A nanobody against L-threonylcarbamoyladenylate synthase

The starting design is a 124-residue nanobody that rests on a patch of loops and helices of L-threonylcarbamoyladenylate synthase, using all three CDRs and part of its framework.

Target: MSDIDRAADAVRDGELVVYPTETVYGLGADALDSDAVGRVFDAKGRDRSKPISLAVPSVPAALQYVRATERERRFMATFLPGPVTVLCRSREPVPGVLTAGRDRVGVRVPDHPIALALCERAETPITATSANVSGRGSVRRLDELDPELREATAATLDGGETPGTESSVVDPTSETIHRRGALADDIETWFETH

Starting nanobody: DVQLVESGGGLVQAGGSLRLSCAASGFTFITYSMYWGRQAPGKGREWVSGIFRFSGFTAYASSVKGRFTISRDNAKNTLYLQMNNLKPEDTALYYCARTTATPREYLGDGLIHWGQGTQVTVSS

Backbone model:
């Protein structure tokens, strides 16, 4: 059984995993499992009023979990897979704990083959949040992982060192960049020309 | 028609070096992150190295870090893998890959376009 198969099984069993992306290491759990999502908040010490995004293996997969407008679909087609998190209206079965009770959820298709294979093999969206205790720096290498997070996770997938940049969090409908990370200038250009 | 064609494999003794090439066509090469993977006989596919489109950052599996170097030549639409200090455990079919980038590309099988591969055999 490959490391990715073990990590995907862990996700399906409601456990937490660490996985690499083209930005930072992510902390993953079954995004549709309210108890697993709660454990992500606990492990990170993250304020439950701050929603967590979900990662999926493709844009078609994302559309099972969000109600995307035509503009949002065009935005996704331009920037995904990639280091961008797209805010869209959530659909059932996305749980309220993930969205912090809001009607929108961030969606990402990571541009990293380990992350994509994990998302595909898990057969459920996984949480897309940085693999660090809140208030501490992002994790670029697995040997930087906080002991608390290592103890809370069942599997870690090693993709070496990540760039350390964060994804941009974007609402294409309101043309708002909520977090300026990767591709922020390209996104602004897209808004000006579309 | 996306095509990825690997070359440069062969038989080499342990401690030796090889340089793999991957010729890409049918897409805008510079706009994609590119990766190398490998599959040893009777084993699953293993990620080896990647070079990310947005930052140019390179990443390596721990088993090859310090021995392998990924690079790309965007003018030639070519991805490279320089493999030094080869070990028998590196024996595998090596293939390059890119991720799919648009919903139309996801309509087919798989999320990653793979080449057909080039065989690397490392003898002791």
């Amino acid at each position: 059984m490959s490391d990715i198969d073990r990590a995907a099984d862990a996700v399906r069993d409601g456990e937490l995993v660490v996985y690499p992306t083209e930005t930072v290491y992510g902390l993953g759990a079954d995004a549709l499992d309210s108890d697993a999502v709660g454990r992500v908040f606990d492990a990170k010490g993250r304020d439950r009023s701050k929603p967590i995004s979900l990662a999926v293996p493709s844009v078609p997969a994302a559309l099972q979990y969000v109600r995307a407008t035509e503009r949002e679909r065009r935005f996704m087609a331009t920037f995904l897979p990639g280091p961008v998190t797209v805010l869209c209206r959530s659909r059932e079965p996305v749980p309220g704990v993930l969205t912090a009770g809001r009607d929108r959820v961030g969606v990402r298709v990571p541009d990293h083959p380990i992350a994509l294979a994990l998302c595909e093999r898990a057969e459920t969206p996984i949480t897309a949040t940085s693999a660090n205790v809140s208030g501490r720096g992002s994790v670029r290498r697995l040997d930087e992982l906080d002991p608390e997070l290592r103890e809370a996770t069942a599997a870690t997938l090693d993709g070496g060192e990540t760039p350390g940049t964060e994804s941009s969090v974007v609402d294409p409908t309101s043309e708002t960049i909520h977090r300026r990370g990767a591709l922020a200038d390209d996104i602004e250009t897209w808004f000006e020309t579309h | 028609d996306v095509q990825l064609v690997e070359s440069g494999g062969g038989l080499v003794q342990a401690g030796g070096s090889l340089r793999l090439s991957c010729a890409a066509s049918g897409f805008t090469f510079i706009t994609y992150s590119m990766y190398w993977g490998r599959q040893a006989p009777g084993k699953g596919r293993e990620w080896v190295s990647g070079i990310f489109r947005f930052s140019g950052f390179t990443a390596y599996a721990s088993s090859v870090k310090g021995r392998f170097t990924i690079s790309r030549d965007n003018a030639k639409n070519t991805l490279y893998l320089q493999m030094n200090n080869l070990k028998p455990e590196d024996t595998a079919l090596y293939y390059c890959a890119r991720t799919t980038a648009t919903p139309r590309e996801y309509l087919g099988d798989g999320l990653i376009h793979w080449g057909q591969g080039t065989q690397v055999t490392v003898s002791s």

Numbering runs sequentially along each chain, with no antibody scheme. In CDR1, Ser33 and Tyr35 hydrogen-bond to target Asp111. CDR2 lays three phenylalanines against target loops, framework Trp47 covers target His112, Ile114 and Gly159, and CDR3 reaches the helices. All structures here are computed, and each outcome is a prediction about binding rather than a measurement. Every mutant is compared with the parent sequence, the best design up to that point.

The first mutant combines F54L and S55D in CDR2. Phe54 lies against target Gly82, Pro83 and Leu183, while Ser55 grazes target Pro163. Predicted affinity decreases. The mutant cannot be placed reliably, and either the lost ring or the added charge could be responsible.

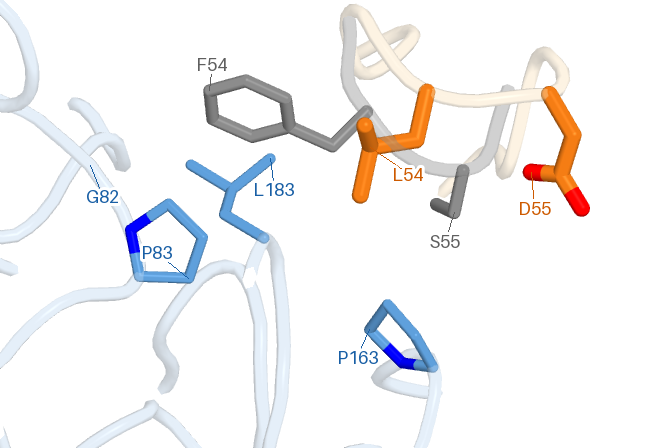
F54L and S55D near target Gly82, Pro83, Pro163 and Leu183, with old side chains gray, new ones orange and target residues blue. These views use one predicted model apiece and draw its polar contacts as dashes; some don't hold up in repeat predictions, and the text doesn't count them.

F54L is next paired with S33D, which replaces the serine bonded to target Asp111. Predicted binding is weaker, with no dependable pose. Two neighboring carboxylates may repel, although F54L, common to both mutants, could account for both results.

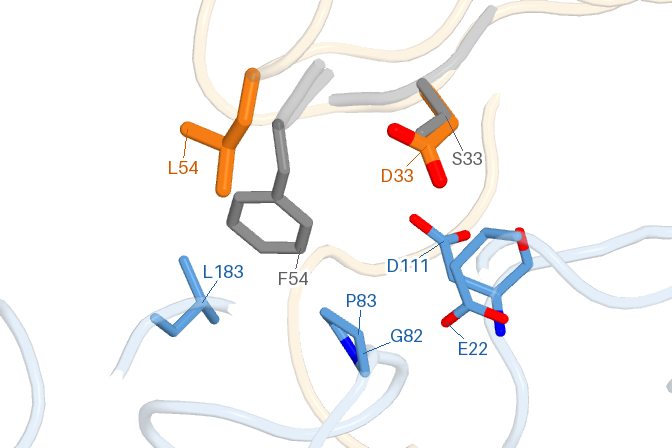
S33D and F54L with target Gly82, Pro83, Asp111 and Leu183.

F57S and I112F alter two loops at once. In CDR2, Phe57 contacts target Glu161, Thr162 and Pro163; in CDR3, Ile112 contacts target Pro113. Predicted affinity increases greatly, and this mutant becomes the parent sequence. Ser57 keeps only the Pro163 contact, while Phe112 spans target Pro113 and Leu116. Binder Ser62 gains a hydrogen bond to target Asp158, and binder Thr99 loses one to target Asp111. The new ring may cover the nonpolar helix surface better, and the smaller serine may let CDR2 settle, but their contributions cannot be separated.

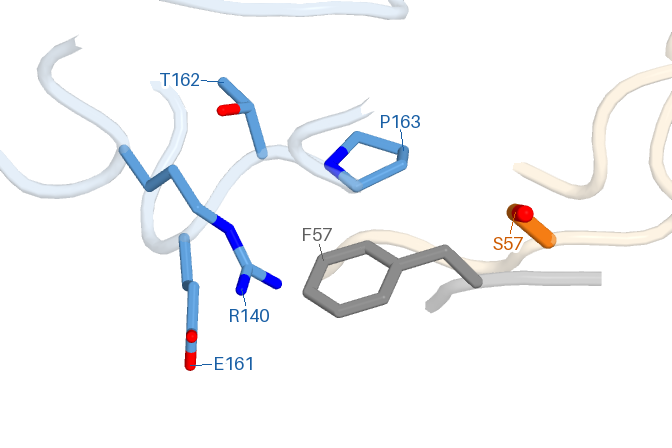
F57S beside target Glu161, Thr162 and Pro163.

T100L changes a CDR3 threonine that has no persistent contact with the target. The predicted effect is strongly negative. No convincing complex emerges, so contacts offer no explanation; threonine may help shape the loop.

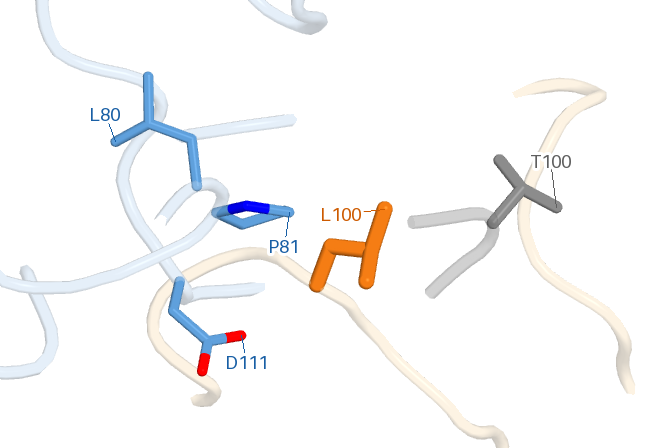
T100L with target Leu80, Pro81 and Asp111.

F112M puts a flexible chain in place of the ring on target Pro113 and Leu116. Predicted binding is much weaker. Met112 touches only Pro113, as isoleucine did, suggesting that reaching Leu116 from this position matters.

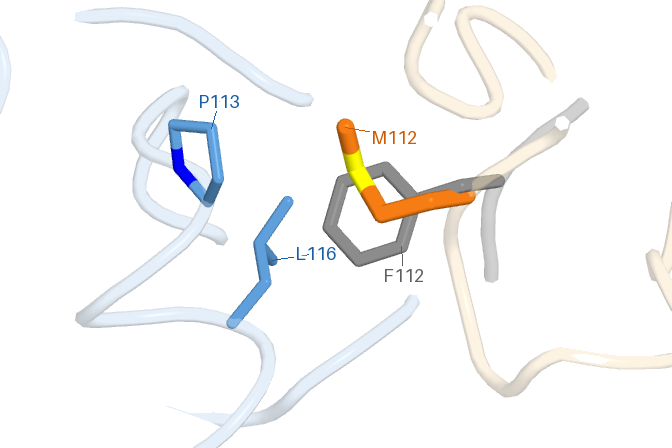
F112M beside target Pro113 and Leu116.

F112W offers the same two target residues a larger ring. This mutant is less likely to bind, by the model. Trp112 retains both contacts, so reach alone is insufficient; phenylalanine probably fits the surface more closely.

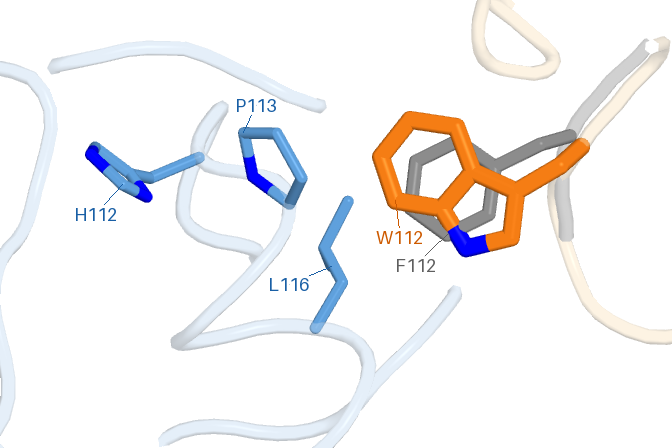
F112W with target His112, Pro113 and Leu116.

F52Y and A101R come together. Phe52 in CDR2 sits against target Glu22, Asp111 and Pro163, and Ala101 in CDR3 touches target Pro81. Predicted affinity decreases sharply, and the pose is uncertain. There may be no room for tyrosine's hydroxyl, although this pair alone cannot exclude the arginine as the cause.

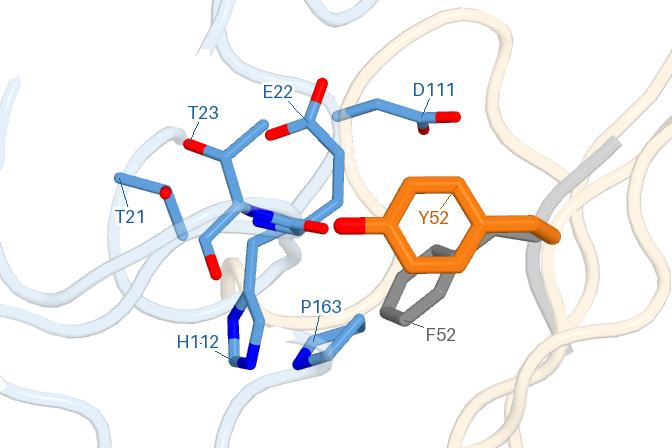
F52Y among target Glu22, Asp111, His112 and Pro163.

F52H replaces that same phenylalanine, while S57I enlarges the serine on target Pro163. The pair is predicted to weaken binding greatly and gives no trustworthy pose. Histidine may be too small and polar, or the branched isoleucine may crowd the target loop.

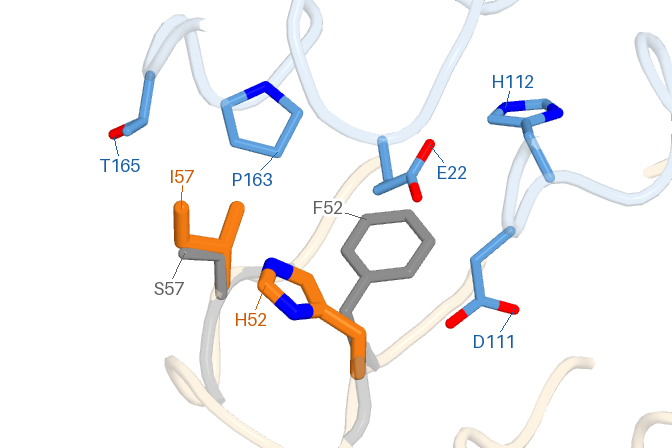
F52H and S57I near target Glu22, Asp111 and Pro163.

R53H shortens the CDR2 residue that hydrogen-bonds to the backbone of target Pro81. The predicted effect is negative. His53 merely brushes target Asp111, and neighboring Phe54 trades target Phe79 and Gly82 for Glu22. Arginine's length is probably needed to reach the backbone.

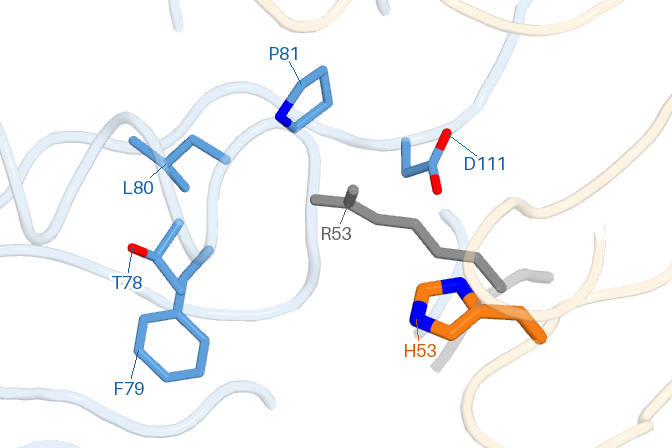
R53H with target Phe79, Pro81 and Asp111.

F52R and S57W change two binder residues that both touch target Pro163, adding charge at one and bulk at the other. By the model, the mutant is far less likely to bind. Its placement is unreliable, and either substitution could disrupt the fit of CDR2.

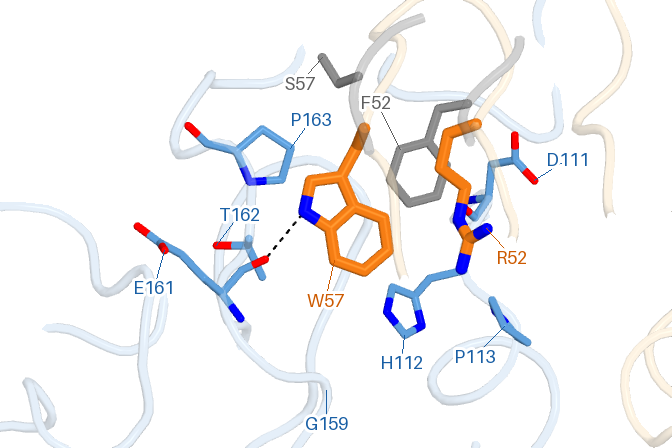
F52R and S57W near target Asp111, Glu161 and Pro163.

F52R alone isolates the replacement of the ring beside target Glu22, Asp111 and Pro163. Predicted affinity decreases steeply, again without a credible pose. Nearby acids do not guarantee a good site for arginine: this one seems to need a flat, nonpolar face.

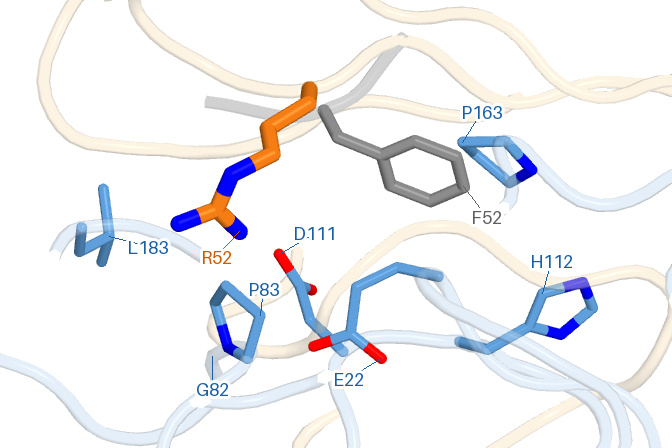
F52R among target Glu22, Asp111, His112 and Pro163.

A101R returns with S55T. Binder Ala101 rests on target Pro81, and Ser55 has no lasting contact. Predicted binding is stronger, and both substitutions enter the parent sequence. Thr55 still has no steady partner, Arg101 lightly touches target Ala77, Leu80 and Pro81, and binder Arg53 gains a hydrogen bond to the backbone of target Thr78. The benefit may therefore be indirect, and neither substitution can be credited alone. Since arginine is tolerated here, F52Y becomes the likelier cause of the earlier pair's decline.

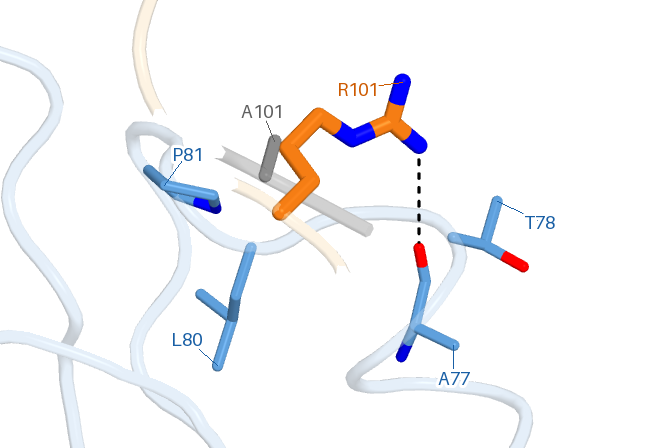
A101R beside target Ala77, Thr78, Leu80 and Pro81.

F52Y and F54Y each add a hydroxyl to a CDR2 ring. Phe52 contacts target Glu22, Asp111 and Pro163, and Phe54 contacts target Phe79, Gly82, Pro83 and Leu183. The predicted effect is large and negative, with no well-defined complex. Burying a hydroxyl without a partner is costly, which could apply at either site.

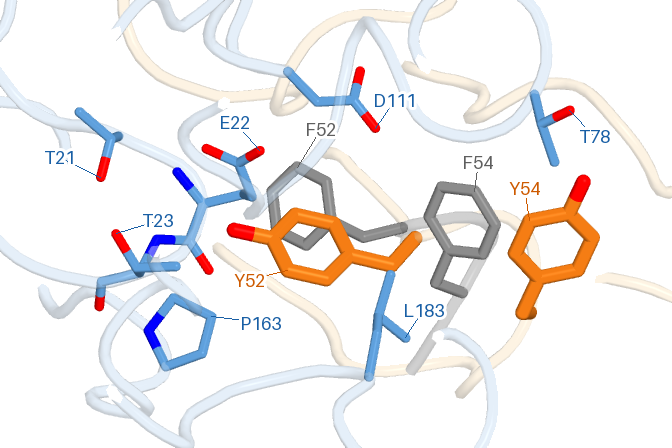
F52Y and F54Y with target Glu22, Asp111, Pro163 and Leu183.

P103V replaces a CDR3 proline that makes no consistent target contact. Predicted affinity increases, and valine is carried forward. Val103 meets target Pro60, while binder Tyr106 leaves target Ser58 and Pro60 to lie against Glu120 and hydrogen-bond to it. Binder Phe54 loses target Pro83. Removing proline's backbone constraint plausibly lets CDR3 engage both helices.

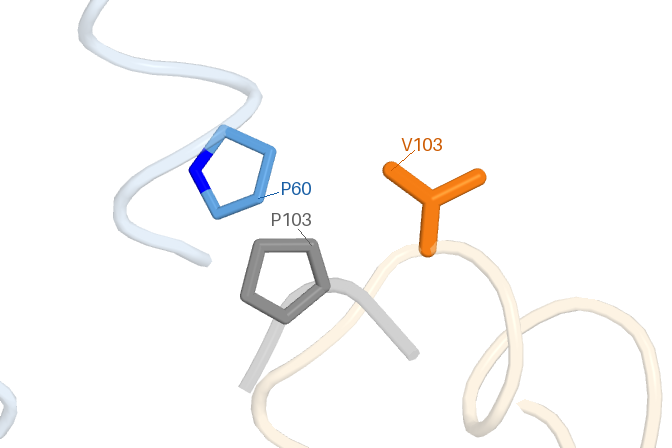
P103V beside target Pro60.

V103I enlarges the valine on target Pro60, and L107S changes a CDR3 leucine with no regular target partner. Together they are predicted to weaken binding. Ile103 still meets Pro60 and Ser107 remains unengaged, but binder Tyr106 gives up its packing against target Glu120 and regains target Ser58. Either substitution may have shifted the loop.

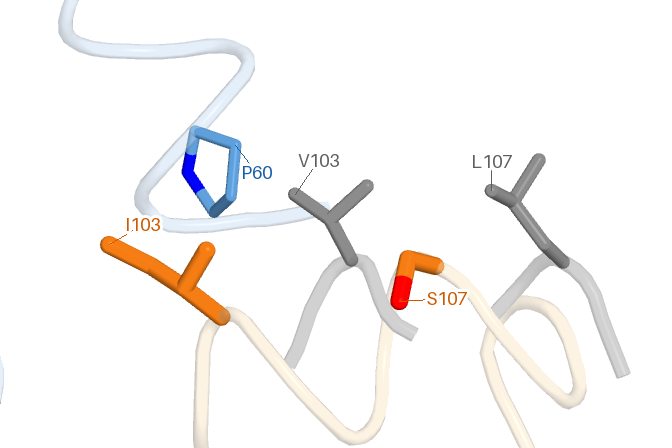
V103I and L107S with target Pro60.

T100L and V103P replace the noncontacting Thr100 and the valine on target Pro60. Predicted binding is far weaker, and no reliable pose results. This agrees with the single substitutions, which favored threonine and valine, perhaps through the shape of CDR3.

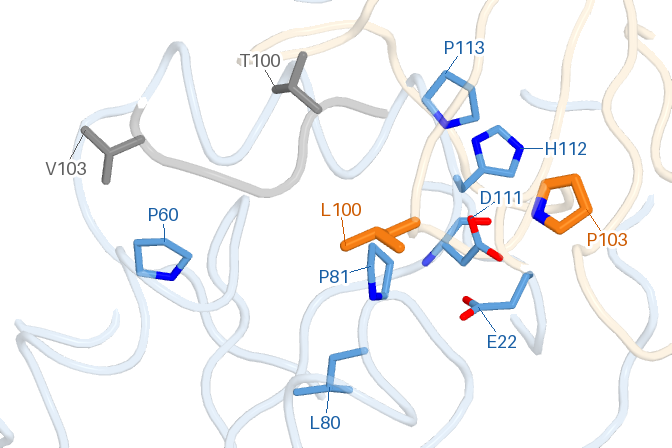
T100L and V103P with target Pro60, Leu80, Pro81 and Asp111.

The best design of the series carries S55T, F57S, A101R, P103V and I112F. Its interface is modelled with confidence, and its predicted binding is much stronger than that of the start.

Final nanobody: DVQLVESGGGLVQAGGSLRLSCAASGFTFITYSMYWGRQAPGKGREWVSGIFRFTGSTAYASSVKGRFTISRDNAKNTLYLQMNNLKPEDTALYYCARTTRTVREYLGDGLFHWGQGTQVTVSS

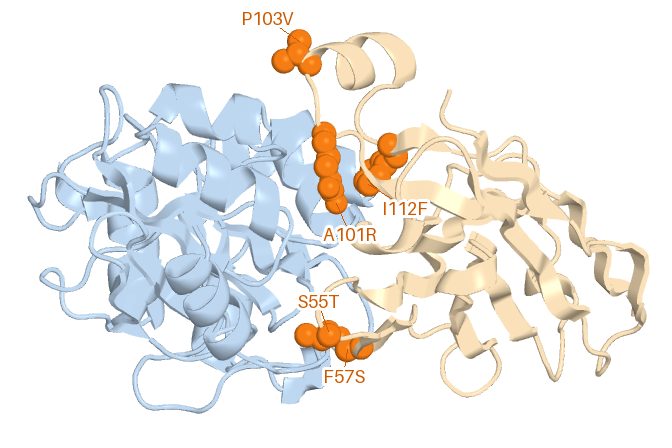
The final complex, with the target pale blue, the binder pale orange and the substituted side chains as orange spheres.

For this target, the predictions favor nonpolar packing around a few hydrogen bonds. Binder positions 52 and 112 prefer phenylalanine, the first against target Glu22, Asp111 and Pro163, the second across target Pro113 and Leu116. Binder Phe54 also appears preferred, though it was only changed in pairs, and Val103 suits target Pro60. The polar links run from binder Ser33 and Tyr35 to target Asp111, from the long Arg53 to the target backbone at Thr78 and Pro81, and from Tyr106 to target Glu120. Binder Trp47 and Leu111 add packing, and Lys65 forms a salt bridge with target Glu161, though these three were never varied. The predictions also favor keeping the binder's small Ser57 and its Thr100, and avoiding polar or charged replacements at 52, histidine at 53, proline at 103, and methionine or tryptophan at 112.